The target is pyridoxamine 5'-phosphate oxidase from Actinomycetes.

Target sequence: MIDVLASPVAQSLLHSRIPARLGYLDPAGAPRVVPVWFHWDGTHIVLGTFPRSSKLKALRDGSLVAVSIDSETYPYQGLQLRGPVTLTPTAGLVPEYVTAARRYLDPAEADQFLSRLGDRPMVRITLHVQHAHLLDMRA

Starting binder sequence: SPVADLVFFARFFADNPKRYGAAPTALQQMSGDPDDARRAIEVLRREGRPNDEIAIRIVEAVLRLLQ

Modelled complex:
């Protein structure tokens, strides 16, 4: 584990309801930044997306991406991660996406949201963190 | 269909102000086709349910993320 990720501030951000901002290059090489729900599994940032998602037009195994998770209120803390991704198609919902939805939405709302999605196929995107930086204005 | 999904989820988020901040994040992953978002807006305008003005704003935000 990269040492900074073990810190309480980094773990607080990794378990927060703050959407990650995912940076990647589109097929034309232009940078894009989009908000995503994420799950931290103890080692990886894991996303779930759907087969028609625009990010799948650009992302391949080994694509380098960046993630930012920032508090915009005091104490103004931010976590920046970089590394390659791997993509894994799934026959049904990505389990880490289900976990994330239950963190980002209230329980009854998450159940309704997930029930409407059913068992549709998804793609798991796993970020293998090679670089991490923590900004902590409280320190 | 992708259009029906966008209409349904836009209304789902529009029904509760606490959900508004999550809506563009959740929905932009469901389609990469701006035409799906445009068609969803047309459906919402045509049907005109009480919260559909909020749902339209949500889909408009998704459309901007897709472009």
């Amino acid at each position: 584990m990269i040492d900074v990720l073990a810190s309480p501030v980094a773990q607080s951000l990794l378990h927060s309801r703050i959407p990650a901002r995912l940076g990647y290059l589109d097929p034309a090489g232009a940078p894009r930044v989009v908000p995503v729900w994420f799950h931290w599994d103890g080692t990886h940032i894991v996303l779930g997306t759907f087969p028609r998602s625009s990010k799948l037009k650009a992302l391949r195994d080994g694509s380098l991406v960046a993630v930012s998770i920032d508090s915009e209120t005091y104490p103004y803390q931010g976590l920046q991660l970089r590394g390659p991704v791997t993509l894994t198609p799934t026959a049904g919902l990505v389990p880490e996406y289900v976990t994330a939805a239950r963190r980002y939405l209230d329980p009854a709302e998450a159940d309704q949201f997930l029930s409407r999605l059913g068992d549709r196929p998804m793609v798991r995107i796993t970020l293998h963190v090679q670089h991490a930086h923590l900004l902590d204005m409280r320190a | 269909s992708p259009v029906a999904d966008l209409v349904f989820f836009a209304r789902f988020f529009a029904d509760n102000p606490k959900r508004y901040g999550a809506a563009p994040t959740a929905l932009q992953q469901m389609s990469g086709d701006p035409d799906d978002a445009r068609r969803a807006i047309e459906v919402l305008r045509r049907e005109g349910r009480p919260n559909d003005e909020i749902a339209i704003r949500i889909v408009e935000a998704v459309l901007r993320l897709l472009q």

Every structure, and every gain, loss or tie described here, is computed rather than measured.

## Round 1: positions 25 and 33

Scoring of Thr25 to Tyr with Asp33 to Gln places the design below its parent, the starting binder. Thr25 rests on the target's Pro35, Val36 and Trp37, whereas the bulkier tyrosine lies against Val34 and Pro35. Gln33 still touches target Arg52 but, being uncharged, gives up the salt bridge. Either change could be responsible, and neither is kept.

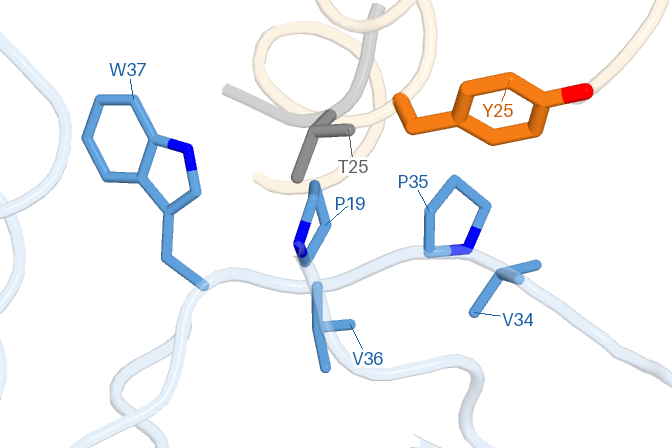
Thr25 to Tyr near target Val34, Pro35, Val36 and Trp37, with the old side chain gray, the new one orange and target residues blue. These views use one predicted model apiece and draw its polar contacts as dashes; the description keeps to bonds found in a majority of the models.

## Round 2: positions 19 and 22

Computationally, the binder carrying Arg19 to Thr and Ala22 to Leu binds more favorably than the parent. Position 19 trades a salt bridge with target Glu109 for packing on Leu105. Ala22 hardly reaches the target, but leucine extends to its Tyr104. Binder Lys18 also gains salt bridges to Asp106 and Glu109, so helix 2 seems to add nonpolar contact while retaining charge pairing. Both substitutions enter the parent.

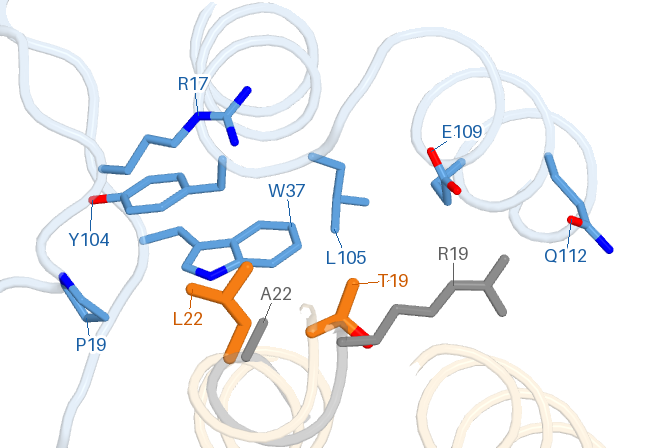
Arg19 to Thr and Ala22 to Leu near target Tyr104, Leu105 and Glu109.

## Round 3: positions 13 and 36

The predicted effect of Phe13 to Trp with Asp36 to Thr is reduced binding. Phe13 contacts target Phe113, and tryptophan adds Trp37 and Leu105. However, binder Thr25 and Ala26 lose Trp37, as though the larger ring crowds them out. Thr36 also forfeits the salt bridge to target Arg52. The parent stands.

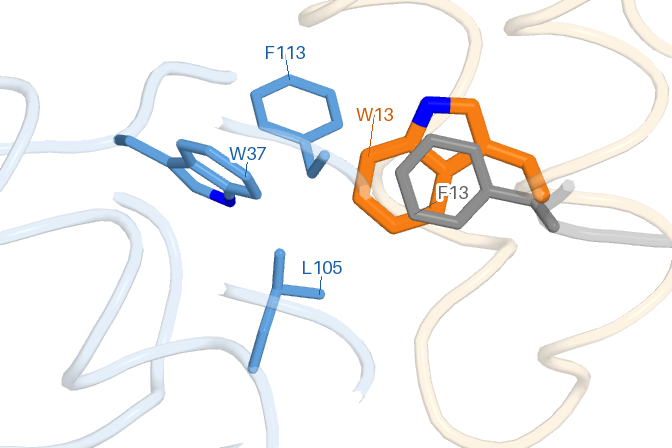
Phe13 to Trp near target Trp37, Leu105 and Phe113.

## Round 4: positions 12 and 33

Phe12 to Tyr with Asp33 to Leu scores far below the parent. Phe12 normally lies against target Glu109, Gln112 and Phe113, while Asp33 pairs with Arg52. The variant cannot be placed reliably on the target, so there are no new contacts to interpret. Leucine cannot form that salt bridge, but the added hydroxyl may matter too. Both are discarded.

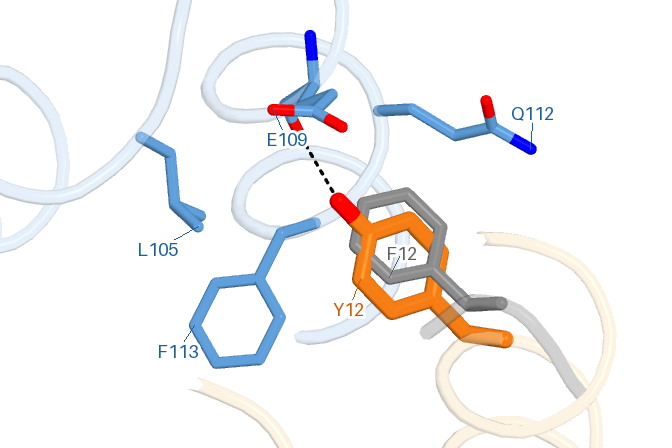
Phe12 to Tyr near target Glu109, Gln112 and Phe113.

## Round 5: positions 2 and 8

With Pro2 to Ile and Phe8 to His, the binder is predicted to bind comparably to the parent. Isoleucine takes over proline's contact with target Arg52, and histidine, another flat ring, keeps the contact with Arg116. Binder Met30 loses Phe113 without evident cost. A tie leaves the parent in place.

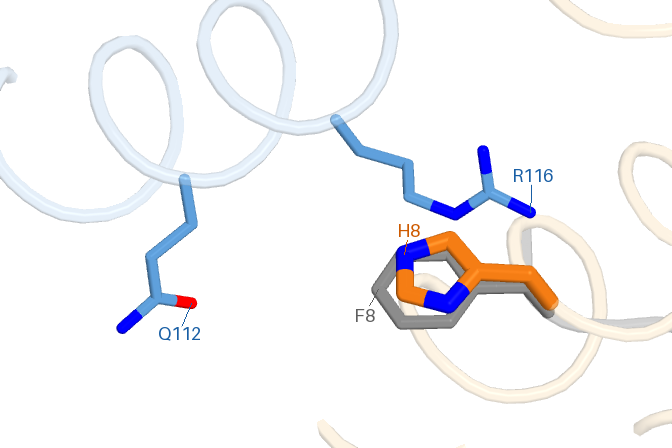
Phe8 to His near target Gln112 and Arg116.

## Round 6: positions 2 and 8

The computed effect of Pro2 to Asn with Phe8 to Ser is neutral. Asn2 still touches target Arg52, and Ser8 replaces ring packing on Arg116 with hydrogen bonds. Binder Phe12 gains contact with Arg116 as Asp5 loses its salt bridge there. These helix 1 positions appear permissive, and the parent is unchanged.

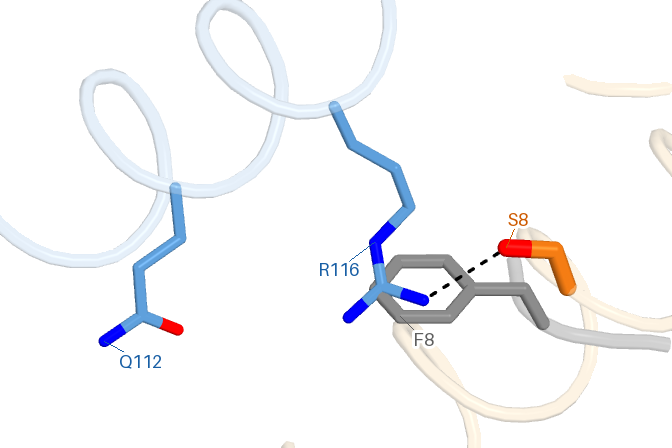
Phe8 to Ser near target Gln112 and Arg116.

## Round 7: positions 13 and 67

Scoring puts Phe13 to Arg with Gln67 to Gly far below the parent, and no dependable binding geometry emerges. Gln67 only grazes target Arg32, whereas Phe13 sits against Phe113. Introducing a charge into that nonpolar patch is the likelier problem, though the pair does not isolate it. Neither is retained.

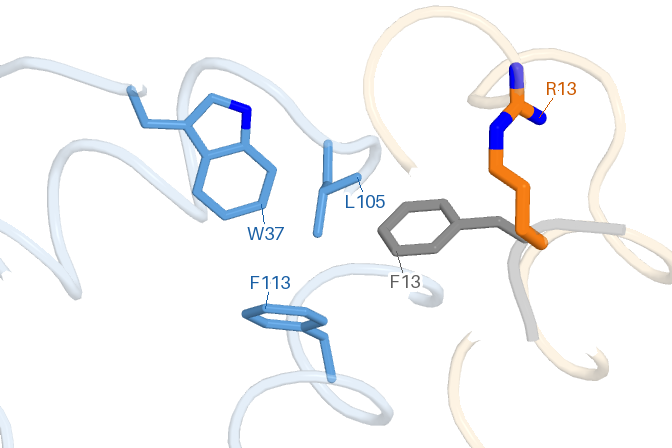
Phe13 to Arg near target Trp37, Leu105 and Phe113.

## Round 8: positions 18 and 30

The binder with Lys18 to Phe and Met30 to Gln is predicted to bind much less favorably. Phe18 has no stable target contact to replace lysine's salt bridges with Asp106 and Glu109. Met30 spans target Phe50 and Phe113, but the polar glutamine keeps only Phe50. Both losses plausibly contribute, and the parent stays.

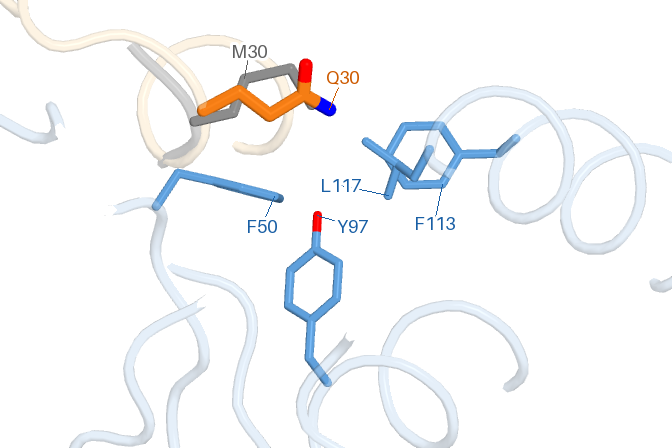
Met30 to Gln near target Phe50, Phe113 and Leu117.

## Round 9: position 5

Asp5 to Asn reduces predicted binding. Aspartate forms salt bridges with target Arg116 and Arg120, while asparagine merely brushes Arg120. The side chains are nearly the same shape, so this single substitution points to the negative charge as what matters. Asp5 stays.

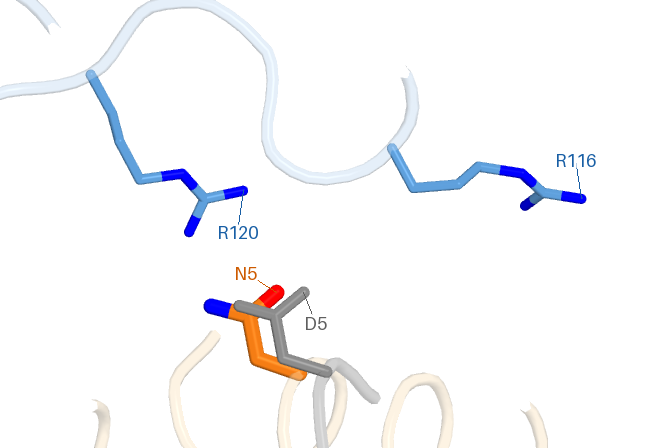
Asp5 to Asn near target Arg116 and Arg120.

## Round 10: positions 19 and 25

Thr19 to Ser with Thr25 to Ile scores below the parent. Serine, lacking threonine's methyl group, leaves target Leu105 and hydrogen-bonds to Glu109, which loses its salt bridge to binder Lys18. Ile25 keeps threonine's contacts and adds target Pro19, but binder Gln29 loses a hydrogen bond to the Gly48 backbone. The extra packing seemingly fails to offset these losses, and both threonines stay.

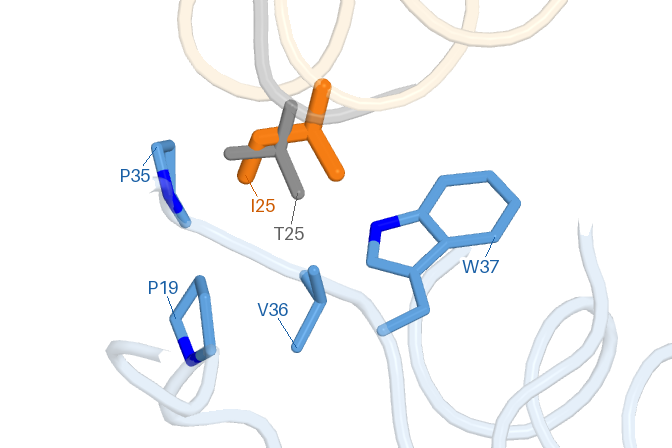
Thr25 to Ile near target Pro19, Pro35, Val36 and Trp37.

## Round 11: positions 30 and 31

Computationally, Met30 to Trp with Ser31 to Gln binds less favorably than the parent. Tryptophan keeps target Phe50 but loses Phe113, perhaps because a rigid ring fits between them less well than a flexible chain. Position 31 only skims target Arg52 before and after. Neither is adopted.

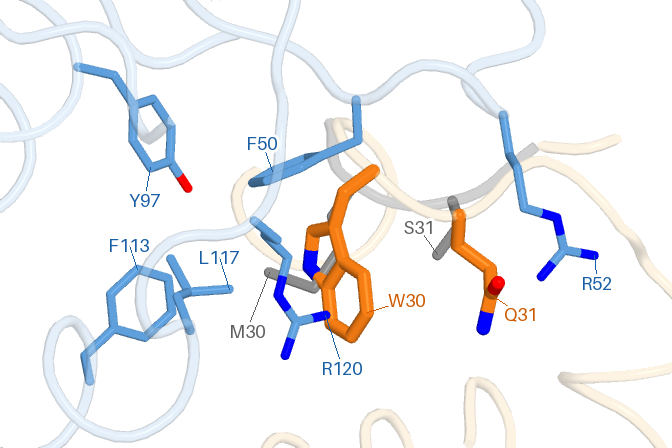
Met30 to Trp and Ser31 to Gln near target Phe50, Arg52 and Phe113.

## Round 12: position 29

The predicted effect of Gln29 to Glu is improved binding. Glutamine touches target Val36 and hydrogen-bonds to Trp37, Gly48 and Thr49. Glutamate instead packs against Thr49 and Phe50, hydrogen-bonds to Thr49 and forms a salt bridge with Lys55. With shape almost unchanged, the new charge pair is the probable source of the gain. Glu29 joins the parent.

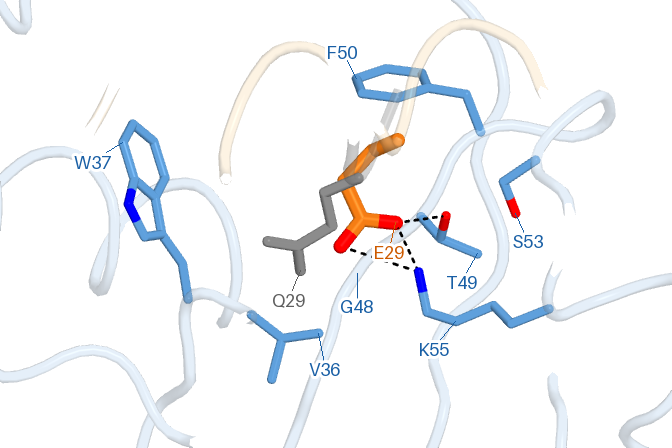
Gln29 to Glu near target Gly48, Thr49, Phe50 and Lys55.

## Round 13: positions 8 and 12

Scoring places Phe8 to Gly with Phe12 to His level with the parent. Gly8 scarcely reaches target Arg116, and His12 keeps Gln112 while losing Glu109 and Phe113. Binder Asn16 and Thr19 pick up Glu109, but other packing disappears, so the contacts do not fully explain the tie. The parent keeps both phenylalanines.

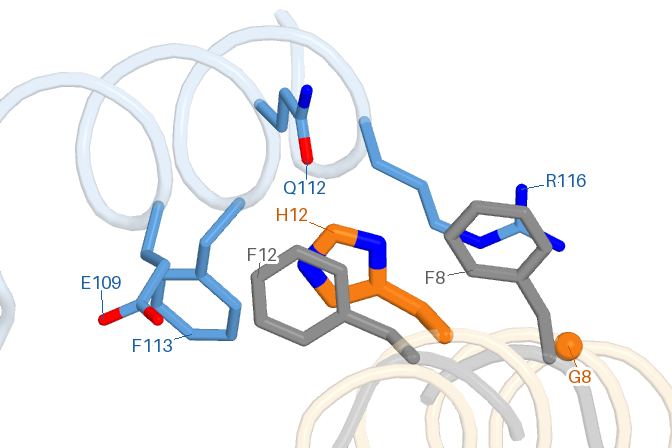
Phe8 to Gly and Phe12 to His near target Glu109, Gln112, Phe113 and Arg116.

## Round 14: positions 16 and 67

The binder carrying Asn16 to Arg and Gln67 to Asn is predicted to bind about as well as the parent. Asn16 barely meets target Glu109, whereas the longer arginine lies against it and hydrogen-bonds to Gln112. Asn67 makes a backbone hydrogen bond to target Arg32. These added contacts bring no clear advantage, and the parent is unchanged.

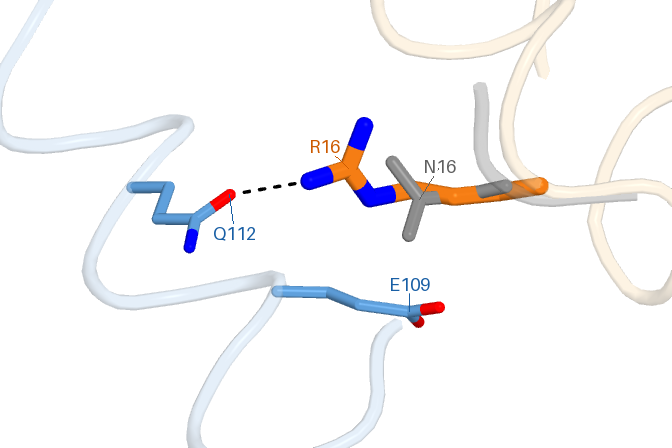
Asn16 to Arg near target Glu109 and Gln112.

## Round 15: positions 16 and 28

Asn16 to Arg with Gln28 to Tyr improves predicted binding. Arg16 repeats its contacts from round 14. Position 28 exchanges a hydrogen bond to the target's Pro35 backbone for ring packing on Val34. Since Arg16 was part of a tie before, covering this nonpolar strand residue is the likelier benefit, although Tyr28 is not tested alone. Both are carried forward.

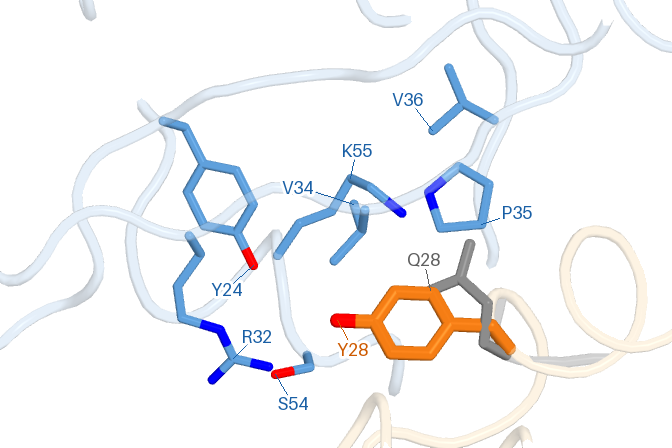
Gln28 to Tyr near target Val34, Pro35 and Val36.

## Round 16: position 16

Arg16 to Lys scores level with the parent. Lysine preserves the positive charge and the packing on target Glu109 but lacks the hydrogen bond to Gln112, suggesting that this bond adds little. Arg16 remains.

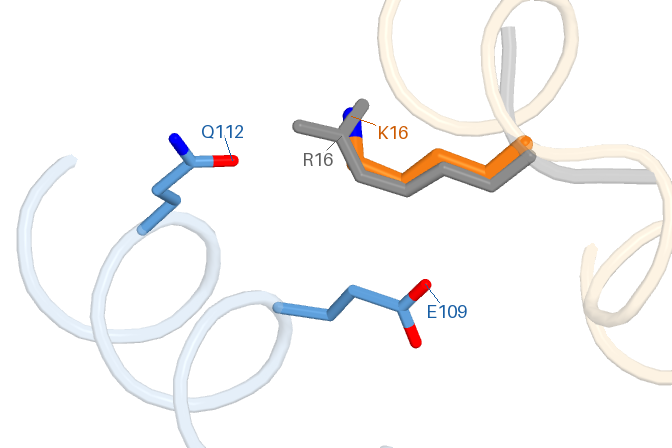
Arg16 to Lys near target Glu109 and Gln112.

## Round 17: position 31

With Ser31 to Arg, computed binding is much less favorable. Neither side chain does more than graze the target, but neighboring binder Gly32 loses its backbone hydrogen bonds to target Arg52 and Lys57. A large, positive residue may push this loop away from an already positive surface. Ser31 stays.

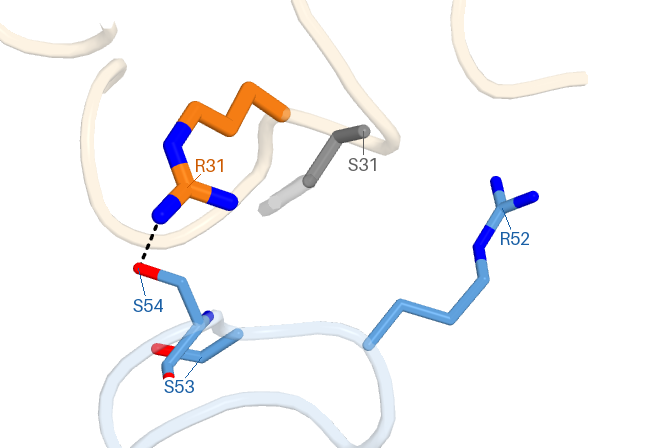
Ser31 to Arg near target Arg52, Ser53 and Ser54.

## The final design and what the target wants

The best design is the one from round 15, predicted to bind far better than the start. It carries Asn16 to Arg, Arg19 to Thr, Ala22 to Leu, Gln28 to Tyr and Gln29 to Glu.

Final sequence: SPVADLVFFARFFADRPKTYGLAPTALYEMSGDPDDARRAIEVLRREGRPNDEIAIRIVEAVLRLLQ

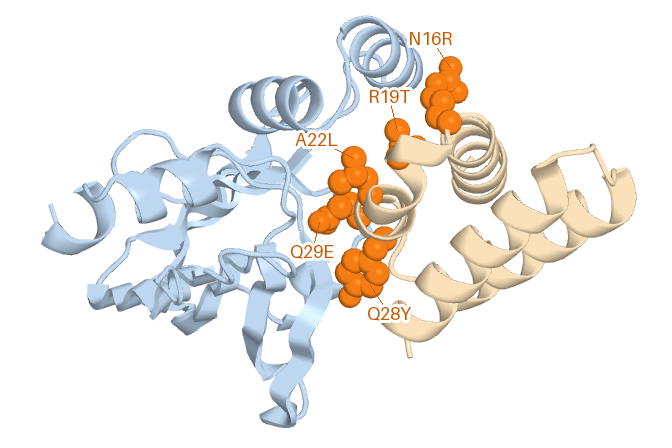
The final complex, with the target pale blue, the binder pale orange and side chains that differ from the start as orange spheres.

The predictions favor a nonpolar center, with binder Phe9, Phe13, Ala26 and Met30 gathered around target Phe113, though positions 9 and 26 are never varied. Along helix 2, they favor Thr19 on target Leu105, Leu22 on Tyr104, a compact Thr25 on Pro35 to Trp37, and Tyr28 on Val34. Most of these preferences come from paired substitutions and remain tentative.

Around that center, the predictions favor complementary charge. The clearest cases are binder Asp5 facing target Arg116 and Arg120, and Glu29 facing Lys55. Less direct evidence supports Asp33 and Asp36 beside target Arg52, and Lys18 beside Asp106. Binder positions 2 and 8 tolerate varied side chains, and position 16 accepts arginine or lysine.

The predictions argue against neutralizing those charges, or making binder positions 13 and 30 more polar or bulkier. They also favor keeping position 31 small, and especially avoiding arginine there, so that the Gly32 backbone can reach the target.